Fitting a nanobody to an LprI-like domain

How does a binder cover a greasy patch on a set of helices while accommodating the charged and polar groups around it? That is the problem posed by this site on a lysozyme inhibitor LprI-like N-terminal domain-containing protein from Alphaproteobacteria. All structures and binding effects described here are computed, not measured.

The target sequence: MKRLALIALLPVAAFADPSTECSIGLGSQVEIADCVAETEEKANAAMEIMLGFARSSAQELDEITGREVALPALEASQTAWQTYRDAQCDSVGAGFGGGSGTGIAIRSCRVELTRARTKEIEDQIN

The starting nanobody: EVQLVESGGGLVQPGGSLRLSCAASGFTISDDLMSWVRQAPGKGLEWIGRISSKGNLQYNPSLESLVTISRDNSKNTLYLQMNSLRAEDTATYYCARFGHDEGSGGPYPLYWGQGTTVTVSS

This is the structural model for those sequences.
Amino acid sequence: MKRLALIALLPVAAFADPSTECSIGLGSQVEIADCVAETEEKANAAMEIMLGFARSSAQELDEITGREVALPALEASQTAWQTYRDAQCDSVGAGFGGGSGTGIAIRSCRVELTRARTKEIEDQIN
Amino acid sequence: EVQLVESGGGLVQPGGSLRLSCAASGFTISDDLMSWVRQAPGKGLEWIGRISSKGNLQYNPSLESLVTISRDNSKNTLYLQMNSLRAEDTATYYCARFGHDEGSGGPYPLYWGQGTTVTVSS
């Protein structure tokens, strides 16, 4: 829903659509697919790093308060988010009817949602 | 154009110390969350720690006693001091930049430099 609108609203330096980012200077579907896969790896890495910070902060808070609340809530939210991301990106891919570009579309969707999740997590750990 | 250039790596004996530097250009290092991460050969990324725009530090608990992160805003440079190095600390070390506190849209893509390699071997 917001993915296409975000392309229209974002600064030049912050692309919302990874397939567009990877199309610059690349001509083939194979080259674009490789670039999107690498972009997904980087997006997953960024999120996992941010999760590391968030988990450590949540654990510290629970130790300070003596209540095991913050870390379990973070883990539950991350699990729910991942379930949502996978279902949403499968839905996006299904819209291609099995045609060429289905894999790129699924991975691009995963990159967009993973980048957004990283920001949500960052906002929480300030 | 954002650039991050890590330096200070090299060969060091077990038990030794190193200070790594990350020279930043194209942005003001104190505006953003900055982090050190590392990747041992054939392994995944491991976060070391971060410094927020306000200067608040957070370290990976498994490394906390061995590392210190600092920055010099006048030189736009981030530092990682490492002590009591072990063979398992052999890795490529990266300085990483995340999005910032105010005014910008969504998360920046993770930016990191080319890395600097630390080899701990006798």

Each candidate is compared with the parent sequence, meaning the best design so far. Mutations are always in the nanobody, whose binding loops are CDR1, CDR2 and CDR3. Numbering is sequential along each chain and follows no antibody scheme.

Q: What does R to F at position 50 do?

A: Predicted affinity decreases. In CDR2, R50 rests against target F53 and I125, and with phenylalanine no reliable binding pose emerges. A rigid ring may fit poorly where arginine's flexible chain lies.

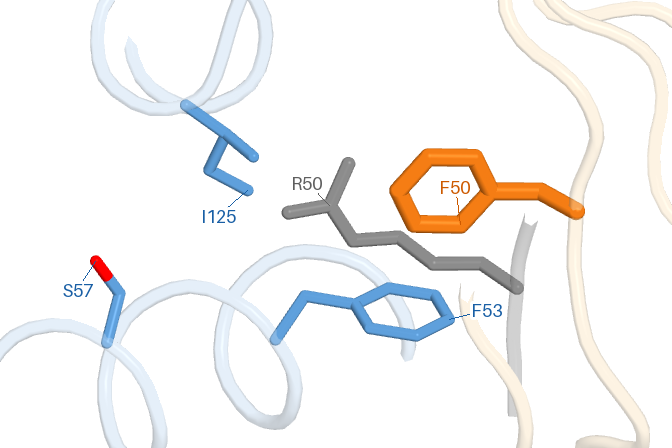
R to F at position 50, with the old side chain gray, the new one orange, and target F53, S57 and I125 blue. Only one of the repeated predictions is pictured each time, with dashes for its possible hydrogen bonds; the text goes by what most predictions agree on, which may be fewer bonds.

Q: What about I to F at position 29 with Q to K at position 58?

A: The pair is computed to be unfavorable. I29 in CDR1 has no stable target contact, but Q58 in CDR2 touches target F53 and hydrogen bonds to its backbone and to target S57. The candidate's pose is uncertain, perhaps because lysine cannot reproduce an amide's bonding pattern.

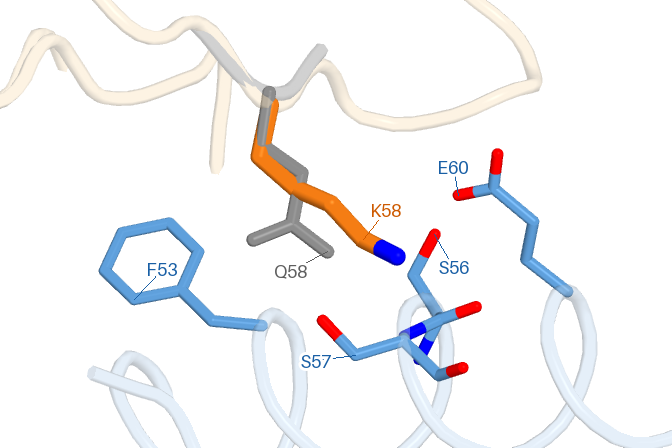
Q to K at position 58, overlaid on the parent pose near target F53, S56, S57 and E60.

Q: And L to I at position 57 with Q to K at position 58?

A: This is also predicted to be deleterious. Binder L57 makes no lasting contact, and the pose is again unresolved. Suspicion falls on the shared lysine, although it is never tested alone.

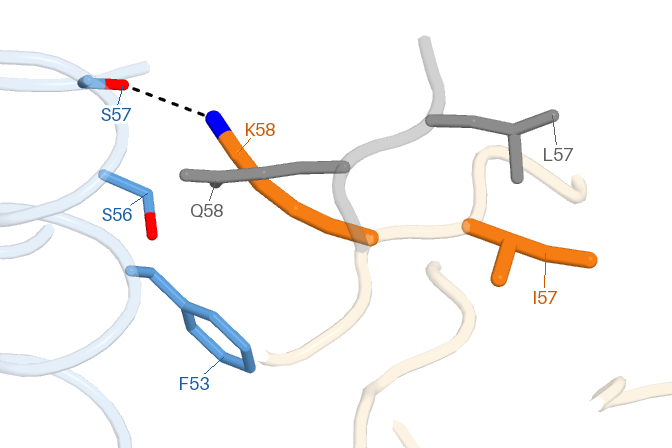
L to I at position 57 and Q to K at position 58, near target F53, S56 and S57.

Q: How do S to V at position 35 and R to T at position 50 fare?

A: Predicted affinity falls. Both original residues touch target F53, and their replacements yield no dependable pose. Threonine may be too short to stand in for arginine, or valine may crowd the ring.

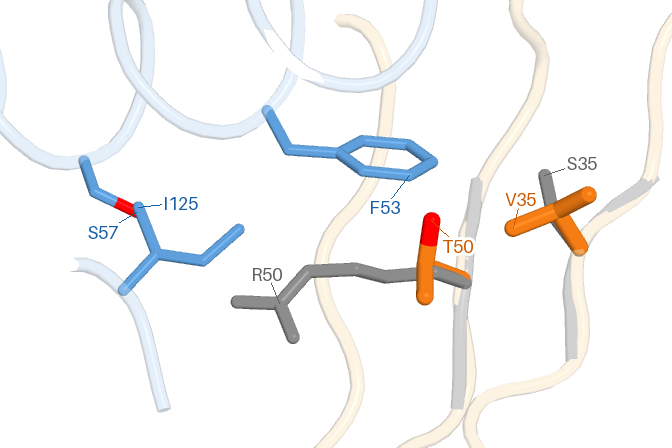
S to V at position 35 and R to T at position 50, overlaid on the parent pose near target F53, S57 and I125.

Q: What follows from Y to V at position 111?

A: The mutation is computed to be unfavorable. Y111 in CDR3 has no consistent hold on the target, so contacts do not explain why the pose becomes uncertain.

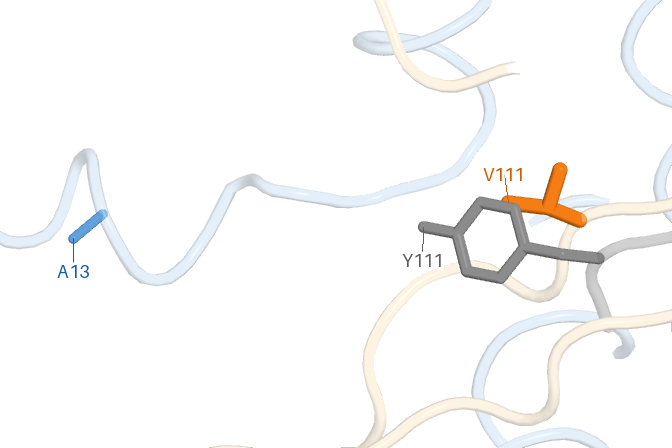
Y to V at position 111, with target A13.

Q: What happens with Q to M at position 58 and G to A at position 106?

A: Predicted affinity drops, and no clear pose remains. Methionine lacks the amide that bonds to target F53 and S57. Binder G106 has no regular contact, but alanine could restrict CDR3, so either mutation may be responsible.

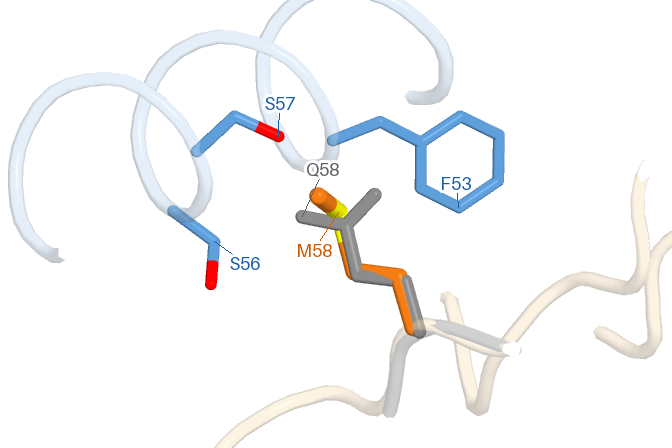
Q to M at position 58, overlaid on the parent pose near target F53, S56 and S57.

Q: How about D to N at position 32 with Q to A at position 58?

A: The pair is predicted to be roughly neutral, and the parent sequence stays. Binder position 32 has no stable contact either way, and alanine gives up glutamine's contacts. However, the pose shifts, and binder Y108 now leans on target R115 and hydrogen bonds to target E122, which may offset the loss.

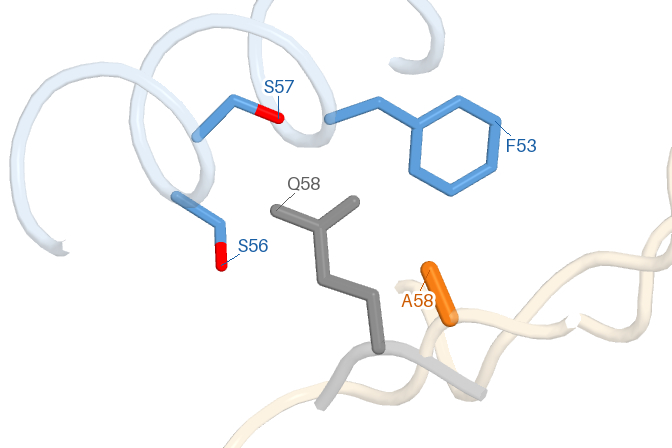
Q to A at position 58, near target F53, S56 and S57.

Q: What do L to K at position 33 and F to Y at position 98 do?

A: They are predicted to be deleterious together. Binder L33 grazes target F53 and E122, while F98 in CDR3 sits on target A46, I49 and M50. The candidate cannot be placed reliably, possibly because a charge or hydroxyl is costly to bury against this nonpolar surface.

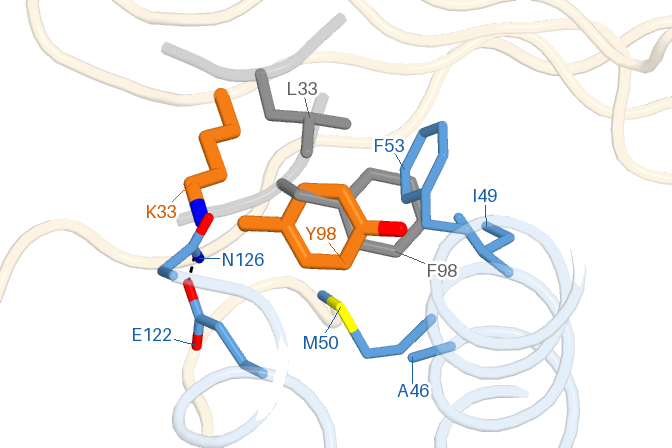
L to K at position 33 and F to Y at position 98, near target A46, I49, M50, F53 and E122.

Q: What about R to L at position 50 with F to A at position 98?

A: Predicted affinity decreases. The original side chains together cover target A46, I49, M50, F53 and I125, and no convincing pose survives their replacement. The smaller residues probably leave gaps, despite being hydrophobic.

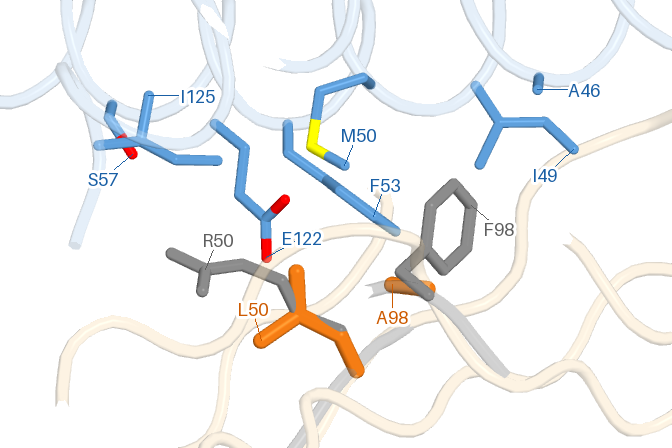
R to L at position 50 and F to A at position 98, overlaid on the parent pose near target A46, I49, M50, F53 and I125.

Q: How do S to D at position 104 and P to A at position 107 fare?

A: Predicted affinity increases, and this candidate becomes the parent sequence. Binder position 104 has no lasting contact before or after. Where P107 lies against target R115 and A116, alanine only brushes R115, but binder F98 gains contact with target F53. CDR3 may settle differently without proline, though neither mutation can be credited alone.

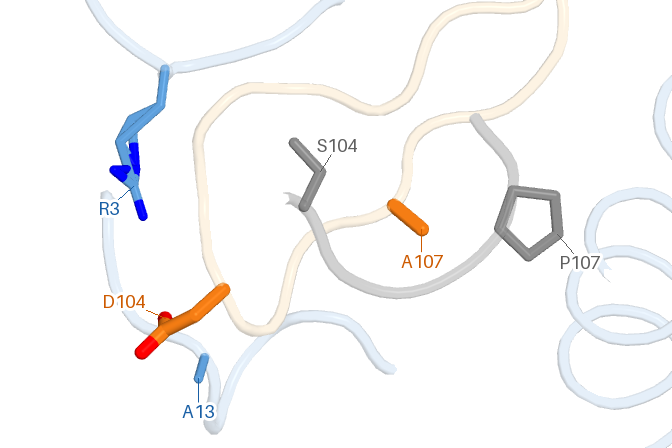
S to D at position 104 and P to A at position 107, with the old binder overlaid on the new pose and target R3 and A13 shown.

Q: What comes of Q to L at position 58 with D to S at position 101?

A: The combination is computed to be strongly unfavorable, with no trustworthy pose. Leucine cannot make glutamine's hydrogen bonds to target F53 and S57. Binder D101 has no stable target contact, but might help shape CDR3.

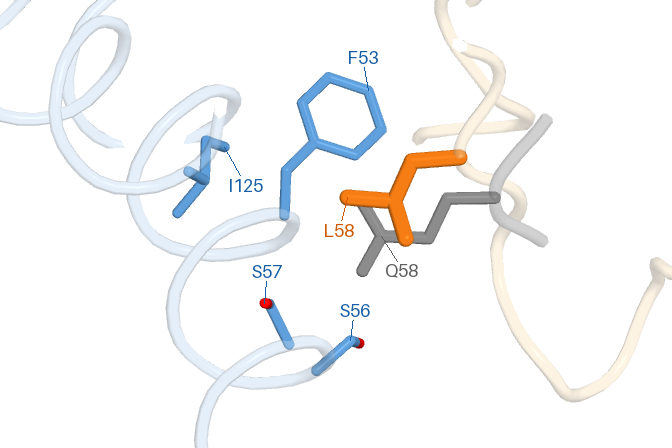
Q to L at position 58, near target F53, S56, S57 and I125.

Q: And Q to F at position 58 with G to V at position 105?

A: Predicted affinity falls sharply, and the pose is unresolved. A bulky ring may not fit where the amide meets target F53 and S57. Binder G105 has no consistent contact, though valine could strain its loop.

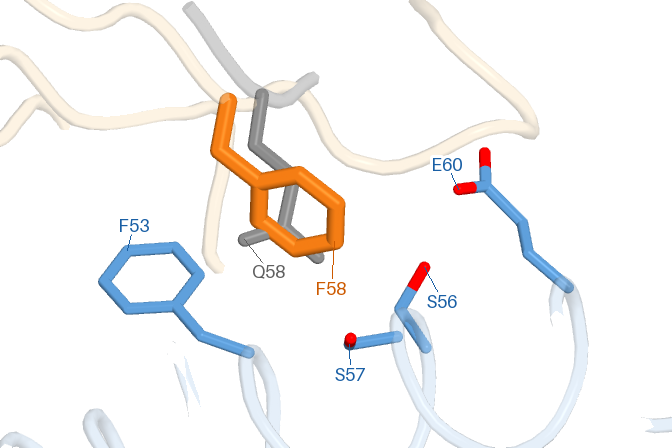
Q to F at position 58, near target F53, S56, S57 and E60.

Q: What happens with L to K at position 33 and Q to F at position 58?

A: This pair is predicted to be highly deleterious. In the current parent sequence, L33 rests on target E122. Lysine could in principle pair with that acid, but with the binder's Q58 amide also gone, no reliable pose supports the idea.

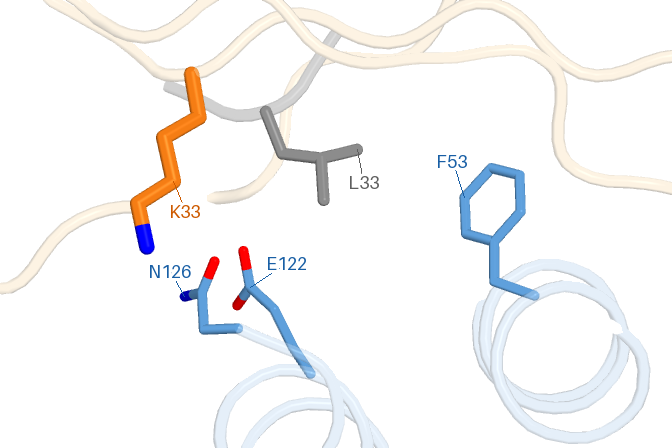
L to K at position 33, near target F53, E122 and N126.

Q: What do S to N at position 52 and S to K at position 53 do?

A: They are computed to be favorable together, and both enter the parent sequence. Neither CDR2 serine holds the target, whereas the new N52 hydrogen bonds to the backbone of target N126, and the new K53 makes no lasting contact. Binder L33 gains packing against target M50 and F53, while binder R50 leaves target I125. Asparagine's longer reach is a plausible cause, but is not tested separately.

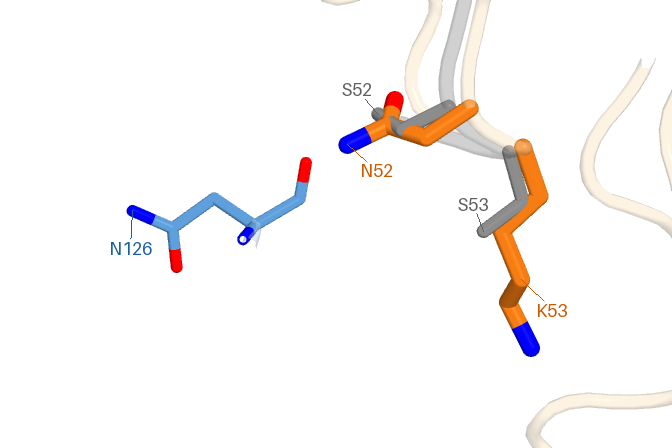
S to N at position 52 and S to K at position 53, with target N126.

Q: How does S to E at position 35 fare?

A: Predicted affinity decreases steeply. The binder's small S35 only skims target I49 and F53, and glutamate leaves no credible pose. It probably forces a larger, charged group into a tight, nonpolar space.

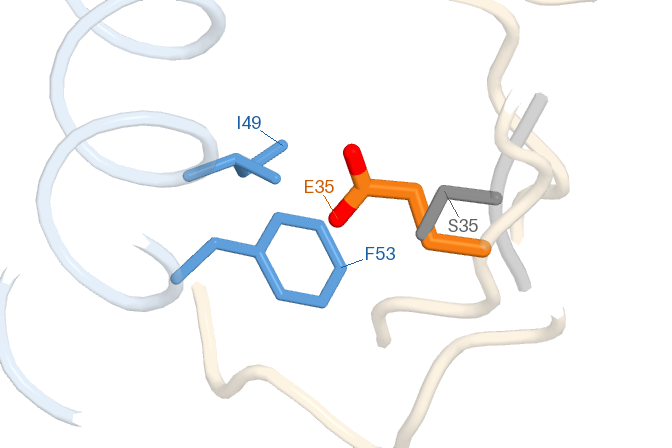
S to E at position 35, near target I49 and F53.

Q: What about P to R at position 109?

A: The mutation is predicted to be beneficial and is kept. Proline in CDR3 hardly reaches target R115, whereas arginine lies against it, and binder L33 loses contact with target M50. Neighboring positive charges would normally repel, so the added packing or a change in loop shape may outweigh that cost.

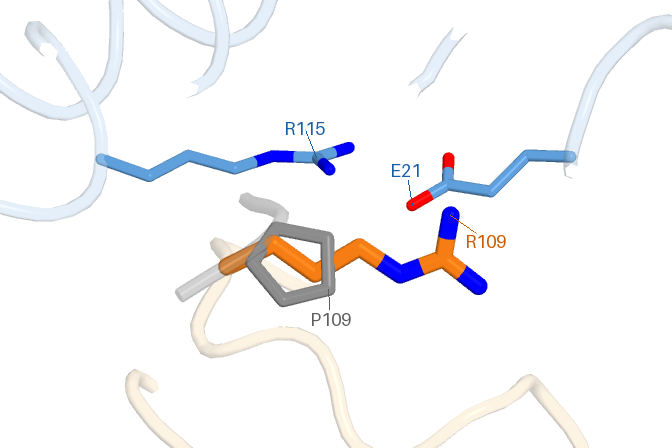
P to R at position 109, with target E21 and R115.

That candidate is the best of the series, with a confidently modelled interface and predicted binding far better than the start's. It carries N52, K53, D104, A107 and R109.

Its sequence: EVQLVESGGGLVQPGGSLRLSCAASGFTISDDLMSWVRQAPGKGLEWIGRINKKGNLQYNPSLESLVTISRDNSKNTLYLQMNSLRAEDTATYYCARFGHDEGDGGAYRLYWGQGTTVTVSS

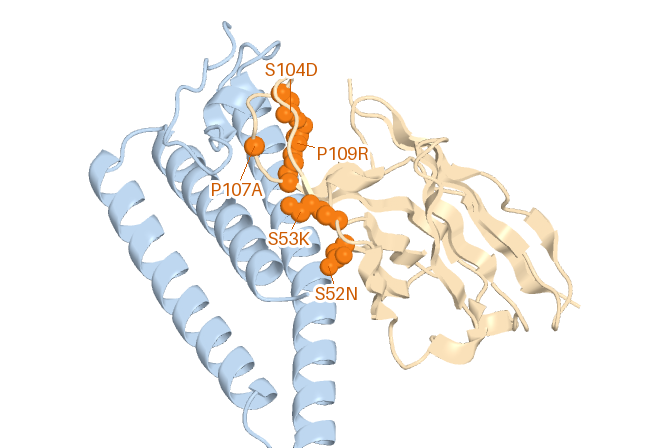
The final complex, with the target pale blue, the binder pale orange and side chains that differ from the start as orange spheres.

For this target, the predictions favor a hydrophobic center with polar contacts at its rim. Binder F98 covers target A46, I49, M50, F53 and T118. Binder L33, W47 and the long chain of R50 also gather around target F53, while binder V37 and L110 meet target I49 and A46, respectively.

At the rim, the favored design uses amides: binder Q58 for the target's F53 backbone and S57, and N52, introduced with K53, although its bond to target N126 is not among the final model's steady contacts. In CDR3, Y108 hydrogen bonds to target E122, arginine is preferred to proline at position 109, and D104 and A107 are favored as a pair.

The predictions argue against glutamate at binder position 35, phenylalanine at 50 and valine at 111. With less certainty, because the mutations come in pairs, they also disfavor lysine at 33, shorter residues at 50, tyrosine or alanine at 98, and lysine or large nonpolar residues at 58, where alanine is tolerated in a shifted pose.